# Reshaping a nanobody against a PIN domain protein

Our target is a PIN domain-containing protein from Cyanophyceae.

Target sequence: MKRLIDSCILIDHFNGITQATVYLKAHRDESYISVITKAEVLIGFDDDNSFEKAGELLSHFPLIDLDVNITDLVIQIRREQIKKKATKQPNKKVIQWKLPDAIQAAIALYYNLKLVTRNTQDFDLNQHPFIEIPYTI

Starting nanobody, numbered sequentially along the chain: QVQLQESGGGLVQAGGSLRLSCAASGSTIDEFNSTWYRQAPGKQREWVATMYEDESIFYASSVEGRFTLSRDNAKNTVYLQMNSLKPEDTAVYYCNLGNKDDNYWGQGTQVTVSS

Computed backbone of the complex, before any changes:
């Protein structure tokens, strides 16, 4: 199964987290990034030299654009989540993805990718089988 | 050349059941994710359910608990068992086998659920 790397994994790598670096090296040939990941990672570099070095690293990943098919899937899933929250179940937490997370999930679903992330607040392995949690910190 | 043929659609009363089949030729289904989509007249195509290569399944919220996705590798066929059908399930159902590089579609099978 090919992988979609979420921003937090790349941010961990740039912050010197060994588990992220090991994971990225082990899976280099099967990993994609999205335009969302590229944007979220690179806006965090305010030094031009660091920005250019990070951009060079990210250029080694095949980049996935956002298109109408992904957008329509985001719309469907988010509308279903909103409707579920509006039903009469006040004692249960209803998952509501923020837009960047919904886009990443939709890309993984549409392209048959595992979304590699540490975000366990919004993603649950039992409900979201397209998720891979590569390590804990 | 991979080809997909859906079957099992038809007319059914609300509360009824149907089983859709998607028979593949030209490749084995366990090399892909298996997805069902549906489209009602005048509406956008809707994702229904996806089975991943490891056989884990993700369902759209509107069908979870009522529909069951499965496969038979010996028959090279994917199944969608649809129970407790509702009029809003009326659509053409499309089978999809795919990954990032390859994407194959069937021609669709009509499901009509009457009140």
């Amino acid at each position: 199964m090919k992988r979609l790397i979420d921003s937090c994994i790349l941010i961990d790598h740039f912050n010197g987290i060994t588990q992220a670096t090991v994971y990225l090296k082990a899976h280099r040939d099967e990993s994609y990034i999205s335009v969302i990941t590229k944007a979220e990672v690179l806006i965090g570099f305010d030094d031009d030299n660091s920005f250019e070095k990070a951009g060079e690293l990210l250029s080694h990943f095949p980049l996935i654009d956002l298109d109408v098919n992904i957008t329509d899937l985001v719309i469907q899933i988010r509308r279903e989540q909103i409707k579920k929250k509006a039903t009469k179940q006040p004692n249960k937490k209803v998952i509501q993805w923020k837009l960047p997370d919904a886009i990443q999930a939709a890309i993984a679903l549409y392209y048959n990718l595992k979304l590699v992330t540490r975000n366990t607040q919004d993603f649950d392995l039992n409900q979201h089988p397209f998720i891979e949690i590569p390590y804990t910190i | 050349q991979v080809q997909l043929q859906e079957s099992g659609g038809g007319l059914v009363q609300a509360g009824g059941s149907l089983r859709l089949s998607c028979a593949a030729s030209g490749s084995t289904i366990d090399e892909f994710n298996s997805t069902w989509y549906r489209q009602a007249p005048g509406k956008q195509r809707e994702w229904v359910a996806t089975m991943y290569e490891d056989e884990s399944i993700f369902y759209a919220s509107s069908v979870e608990g009522r529909f069951t996705l499965s496969r038979d590798n010996a028959k090279n066929t994917v199944y969608l068992q649809m129970n407790s059908l509702k009029p809003e399930d009326t659509a053409v159902y499309y089978c999809n086998l795919g990954n990032k590089d390859d994407n194959y579609w069937g021609q669709g099978t009509q499901v009509t659920v009457s009140s």

Every structure and every effect on binding that we discuss comes from computation, not from measurement.

## The CDR2 salt bridge and the CDR3 edge

We begin with aspartate 54 to tyrosine in the binder's CDR2, together with aspartate 101 to lysine in CDR3. It seems from the prediction that this variant binds far less strongly than the starting design, our baseline. Asp54 originally makes a salt bridge with target Lys114, while Asp101 only grazes target Tyr32. A neutral tyrosine cannot supply that charge pair, which is a plausible cost, but the variant has no reliable modelled position and we cannot separate the substitutions.

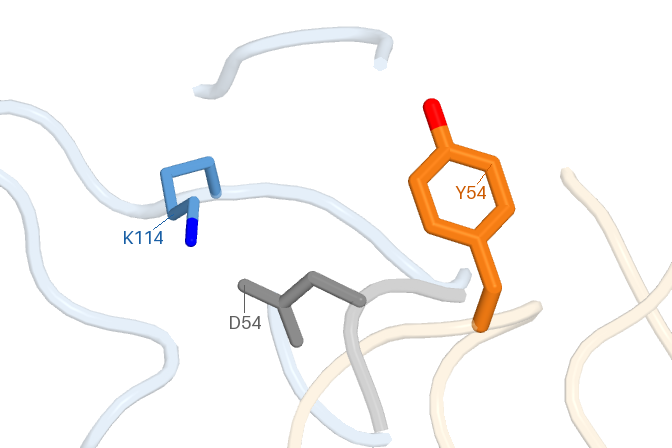
Aspartate 54 to tyrosine beside target Lys114, with the old side chain in gray, the new one in orange and the target in blue. Each close-up shows one of several predicted models, with close polar atoms joined by dashes; the text follows the consensus of the predictions, so the two can differ.

Next comes asparagine 99 to tyrosine, in CDR3. Put simply, it is predicted to make the binder stick less tightly. Asn99 sits at the fringe of the interface, brushing target Tyr111 and Asn112. A large ring may be hard to accommodate there, although the new complex is too uncertain to tell us.

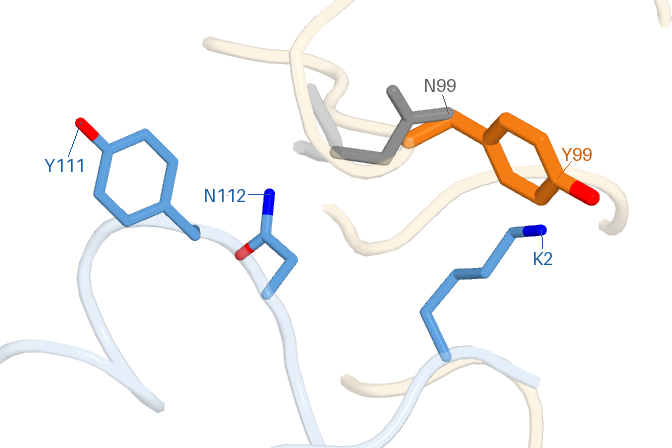
Asparagine 99 to tyrosine, with target Lys2, Tyr111 and Asn112.

In the variant combining glycine 98 to serine and aspartate 101 to glycine, the binder's predicted hold is weaker. Both original residues make only glancing contact, Gly98 with target Asn112 and Asp101 with target Tyr32, and we get no dependable picture of their replacements. Glycine permits unusual backbone shapes, so moving it along CDR3 may disturb the loop.

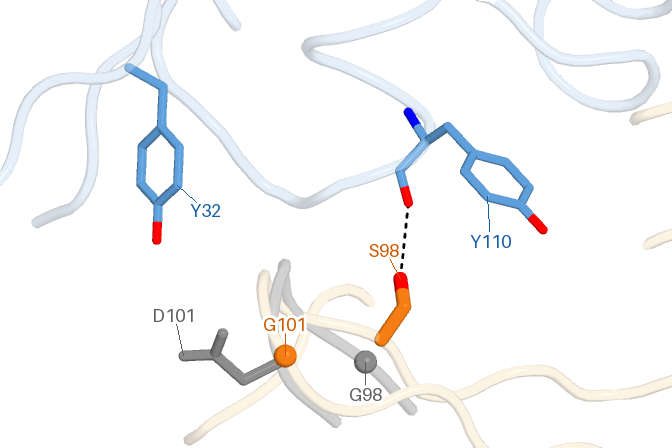
Glycine 98 to serine and aspartate 101 to glycine, with target Tyr32 and Tyr110.

## The hydrophobic patches under CDR2 and CDR3

Now take threonine 50 to tryptophan in CDR2, with lysine 100 to tryptophan in CDR3. This variant appears, as modelled, to bind far less strongly than the baseline. Thr50 normally rests against target Leu109. Lys100 lies against target Tyr32, Ile64 and Tyr111, and its backbone hydrogen bonds to that of Tyr111. Tryptophan may be too bulky for either site, but without a trustworthy structure that remains a guess.

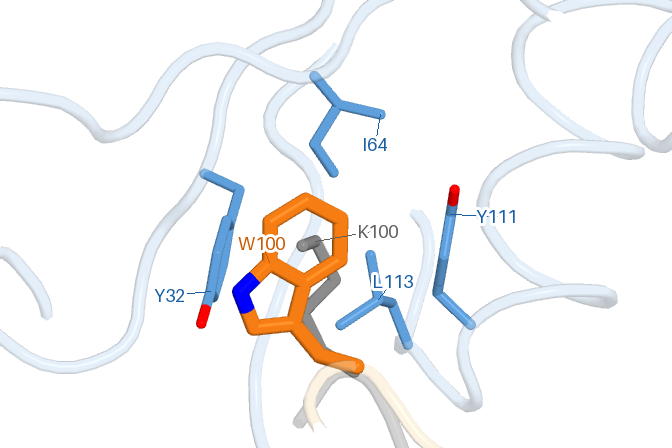
Lysine 100 to tryptophan, with target Tyr32, Ile64, Tyr111 and Leu113.

What about phenylalanine 58 to valine, with lysine 100 to arginine? In short, we expect this binder to stick much less tightly. Phe58, in CDR2, nestles among target Leu109, His128, Pro129 and Phe130, and valine probably cannot fill the same space. Arginine keeps the charge at position 100 but broadens the tip. The variant cannot be placed with confidence, so either substitution could be responsible.

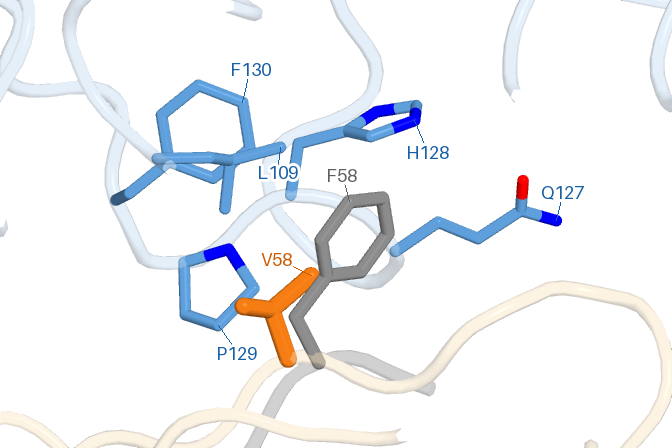
Phenylalanine 58 to valine, with target Leu109, Gln127, His128, Pro129 and Phe130.

## CDR1 and CDR2 around target Asn112

We move to the binder's CDR1, with phenylalanine 32 to tyrosine and asparagine 33 to glycine. In this variant, the predicted hold on the target is far stronger. Position 32 only skims target Asn112 with either ring. Asn33 presses against that same residue, whereas glycine hardly reaches it, and binder Tyr52 gains contact with target Leu113. Removing a side chain may let neighboring CDR2 settle more closely, though neither substitution is tested alone. We carry both forward as the new baseline.

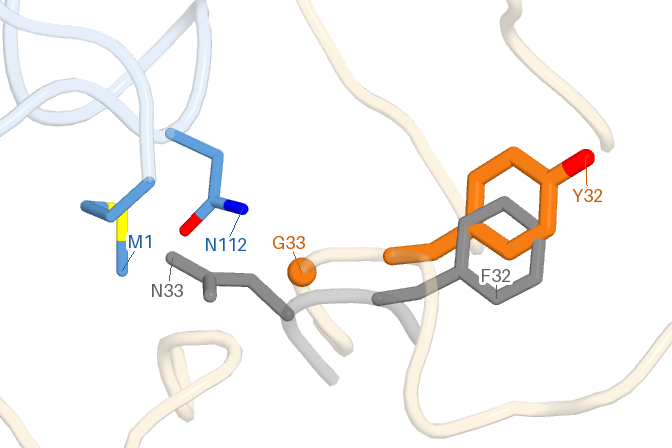
Asparagine 33 to glycine and phenylalanine 32 to tyrosine, with target Met1 and Asn112.

In CDR2, we next have tyrosine 52 to leucine and phenylalanine 58 to histidine. The computation suggests that this variant binds less strongly than the baseline. Tyr52 touches target Met1, Leu109, Asn112, Leu113 and Phe130, and hydrogen bonds to the backbone of Ala108. Leucine picks up target Lys114 but gives up Met1, Leu109 and that bond. His58 trades contact with target Pro129 for a hydrogen bond to the Gln127 backbone.

Elsewhere, binder Trp47 in the framework leaves target Ile77, and binder Thr50 leaves target Leu109. New hydrogen bonds from binder Thr35 and Gly98 to target Asn112 apparently do not repay the lost hydrophobic packing.

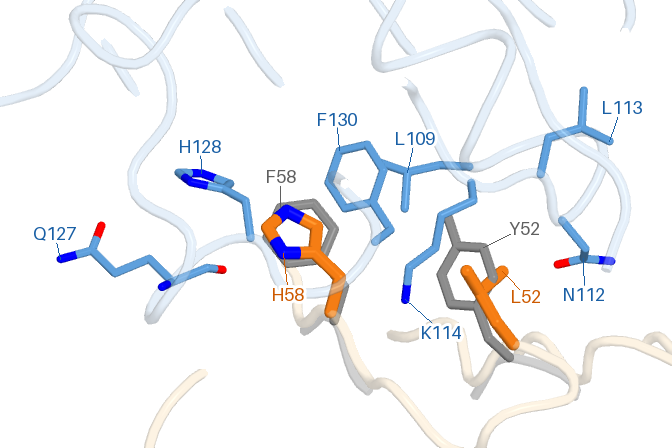
Tyrosine 52 to leucine and phenylalanine 58 to histidine, with target residues including Leu109, Asn112, Gln127 and Phe130.

Consider glycine 33 to arginine on its own. Put simply, it makes the modelled binder stick far less tightly. Glycine scarcely meets target Asn112, and with arginine no convincing bound arrangement emerges. That fits the idea that this spot has little room for a long side chain, although charge or loop shape could also matter.

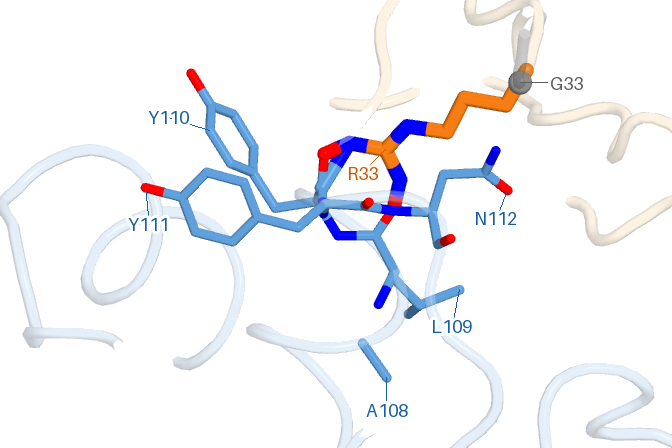
Glycine 33 to arginine, with the target stretch from Ala108 to Asn112.

## The CDR2 face over target Leu109 and Pro129

With binder tyrosine 32 to leucine and serine 56 to tyrosine, the computed hold is much weaker. Leu32 loses even the light touch on target Asn112. Tyr56 still meets target Pro129 but lacks serine's hydrogen bond to Lys114. Binder Tyr37 gains contact with target Tyr110, and binder Asp101 hydrogen bonds to target Tyr32. However, binder Trp47 and Thr50 both come away from target Leu109, and Trp47 also leaves Ile77, suggesting a poorer fit across the face.

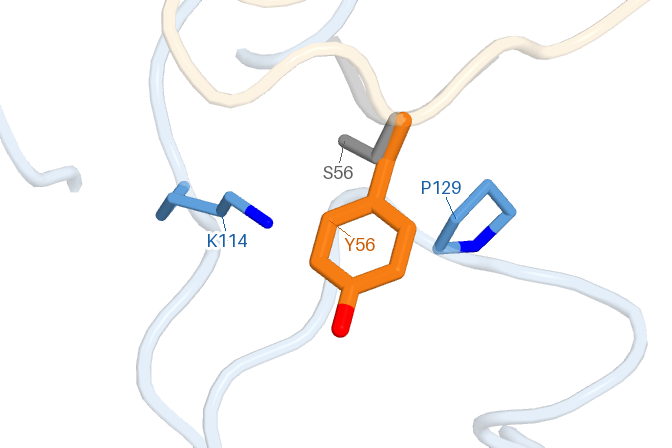
Serine 56 to tyrosine, with target Lys114 and Pro129.

Our next variant pairs glutamate 53 to leucine with phenylalanine 58 to asparagine. It seems, by prediction, to bind far less strongly than the baseline. Position 53 is marginal either way, grazing target Met1 and, as glutamate, Asn112. Asn58 keeps target Leu109, Pro129 and Phe130 but loses His128. Binder Trp47 also loses its packing against target Gln76 and Ile77, as does Thr50 against Leu109. A small polar amide is probably a poor substitute for a ring on this largely nonpolar surface.

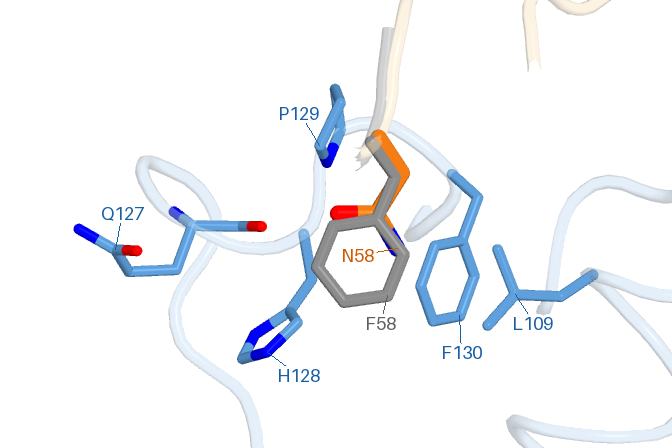
Phenylalanine 58 to asparagine, with target Leu109 and the loop from Gln127 to Phe130.

Here is a single substitution, tyrosine 52 to lysine. Quite simply, the binder is expected to stick much less tightly. Lysine hydrogen bonds to the backbones of target Ala108 and Leu113, but no longer packs against Leu109 or Leu113. Binder Trp47 loses target Ile77, while Lys100 recovers the backbone bond to target Tyr111 seen in the starting design. The likely problem is putting a charge into hydrophobic surroundings, which extra hydrogen bonds do not offset.

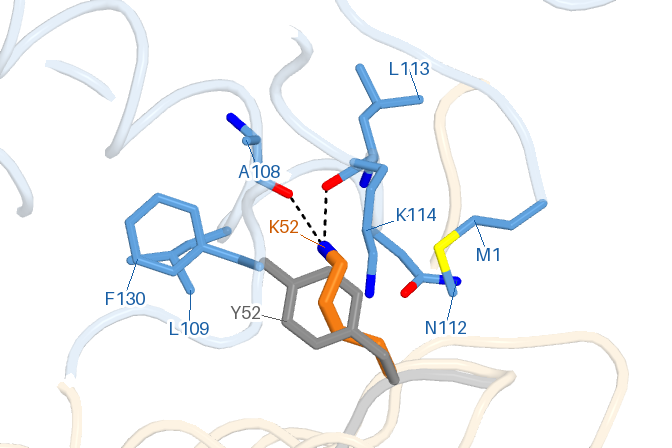
Tyrosine 52 to lysine, with target residues including Ala108, Leu109, Leu113 and Phe130.

In the tyrosine 52 to phenylalanine variant, the binder's predicted hold is stronger. The ring stays against target Met1, Leu109, Asn112 and Phe130, although the Ala108 hydrogen bond and the Leu113 contact disappear. Next door, binder Glu53 now leans on target Met1 and makes a backbone hydrogen bond to Asn112. We can infer that the ring is the useful part, and that dropping the hydroxyl may let the loop sit better. Phe52 joins the baseline.

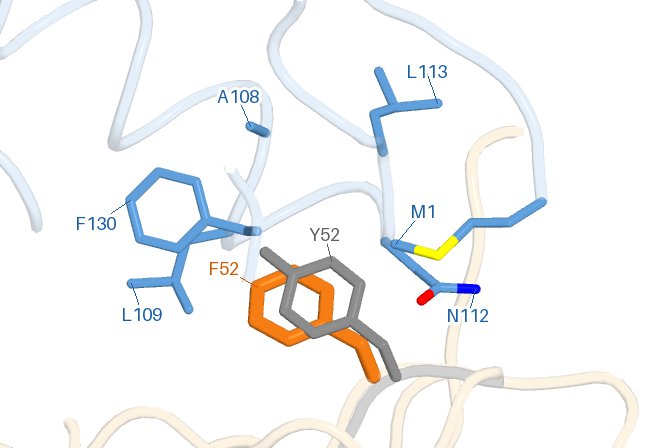
Tyrosine 52 to phenylalanine, with target Met1, Ala108, Leu109, Asn112, Leu113 and Phe130.

## CDR2 and CDR3 beside target Tyr111 and Asn112

Now we combine glutamate 53 to serine with lysine 100 to isoleucine. As modelled, this variant appears to bind more strongly than the baseline. Ser53 gives up target Met1 but preserves the hydrogen bonding to Asn112, and binder Phe52 gains contact with target Ala108. Ile100 covers target Tyr32, Ile64 and Tyr111 as lysine does, and the backbone bond to Tyr111, missing in the baseline, returns. An uncharged, branched side chain plausibly suits that patch, but the credit belongs to the pair, and both are carried forward.

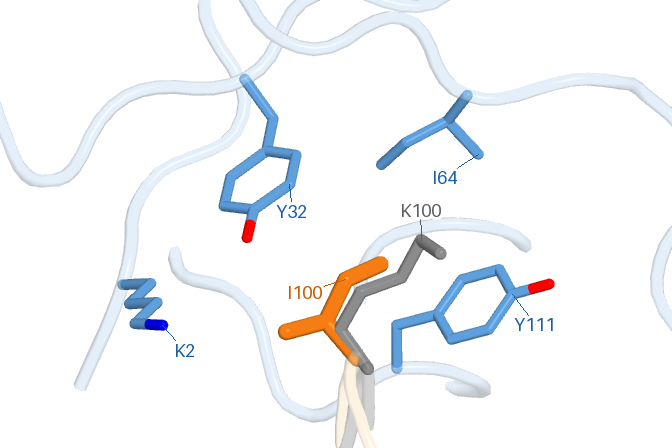
Lysine 100 to isoleucine, with target Lys2, Tyr32, Ile64 and Tyr111.

At the same positions, take serine 53 to histidine and isoleucine 100 to proline. Put simply, they are predicted to make the binder stick far less tightly. His53 touches target Met1 but keeps only its backbone bond to Asn112. Pro100 exchanges target Ile64 for Leu113 and loses the backbone bond to Tyr111, as we might expect of a residue with no amide hydrogen. Binder Phe52 loses target Met1 and Ala108, while Phe58 shifts from target Trp97 to Pro129. Both loops may therefore contribute to the decline.

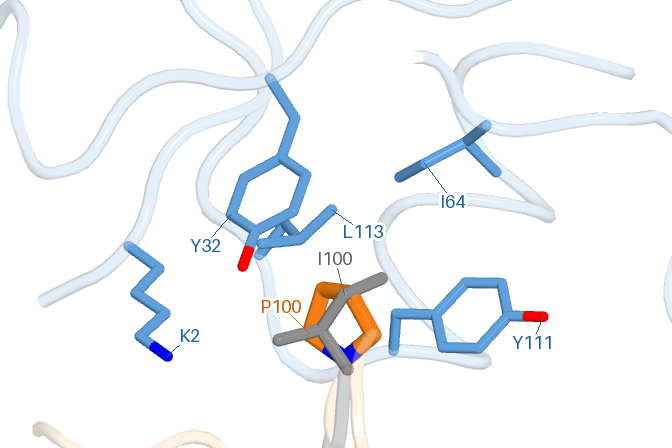
Isoleucine 100 to proline, with target Lys2, Tyr32, Ile64, Tyr111 and Leu113.

In the variant with isoleucine 57 to threonine in CDR2 and asparagine 99 to aspartate in CDR3, the computed hold is essentially unchanged. Before and after, position 57 only brushes target Pro129, and position 99 only brushes Tyr111 and Asn112. Binder Glu46 is no longer close to the like charge of target Glu80, but Phe52 loses target Ala108. These effects may cancel or may simply be small, and the baseline stays.

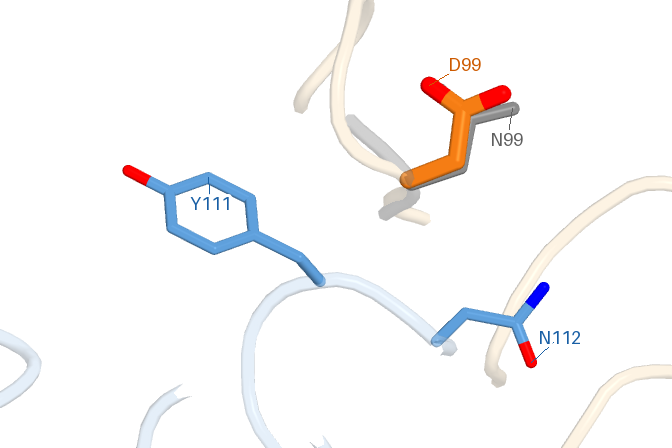
Asparagine 99 to aspartate, with target Tyr111 and Asn112.

## The whole interface

The best design overall carries phenylalanine 32 to tyrosine, asparagine 33 to glycine, tyrosine 52 to phenylalanine, glutamate 53 to serine and lysine 100 to isoleucine. It is predicted to bind far more strongly than the starting nanobody, with a confidently modelled interface.

Its sequence is: QVQLQESGGGLVQAGGSLRLSCAASGSTIDEYGSTWYRQAPGKQREWVATMFSDESIFYASSVEGRFTLSRDNAKNTVYLQMNSLKPEDTAVYYCNLGNIDDNYWGQGTQVTVSS

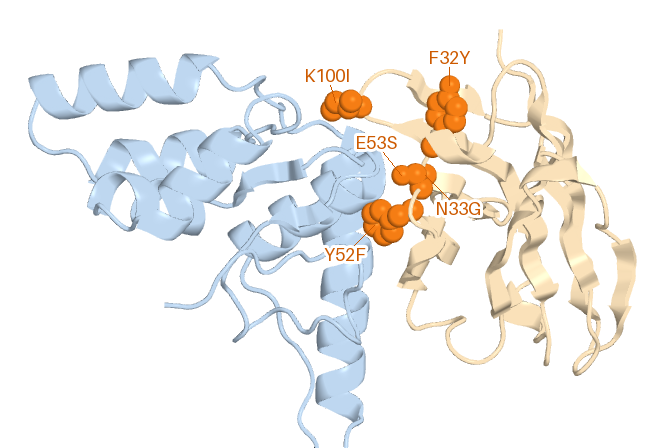
The final complex, with the target in pale blue, the binder in pale orange and the side chains that differ from the start as orange spheres.

So what does this target want? The predictions favor nonpolar aromatic rings at binder positions 52 and 58, against target Leu109 and Phe130, supported by binder Trp47 and Thr50. They favor isoleucine at 100, against target Tyr32, Ile64 and Tyr111, paired with a small hydrogen bonding serine at 53. In CDR1, they prefer glycine at 33 alongside tyrosine at 32. The best design also retains Asp54 for its salt bridge to target Lys114, a small serine at 56, and Ser61 against target Glu80.

The predictions argue against arginine at 33, lysine at 52 and tyrosine at 99. Less directly, from paired substitutions, they discourage smaller or more polar residues at 58, bulky rings at 50, 54 or 56, and proline, tryptophan or arginine at 100. Above all, they favor preserving the hydrophobic packing around target Leu109 over trading it for extra hydrogen bonds.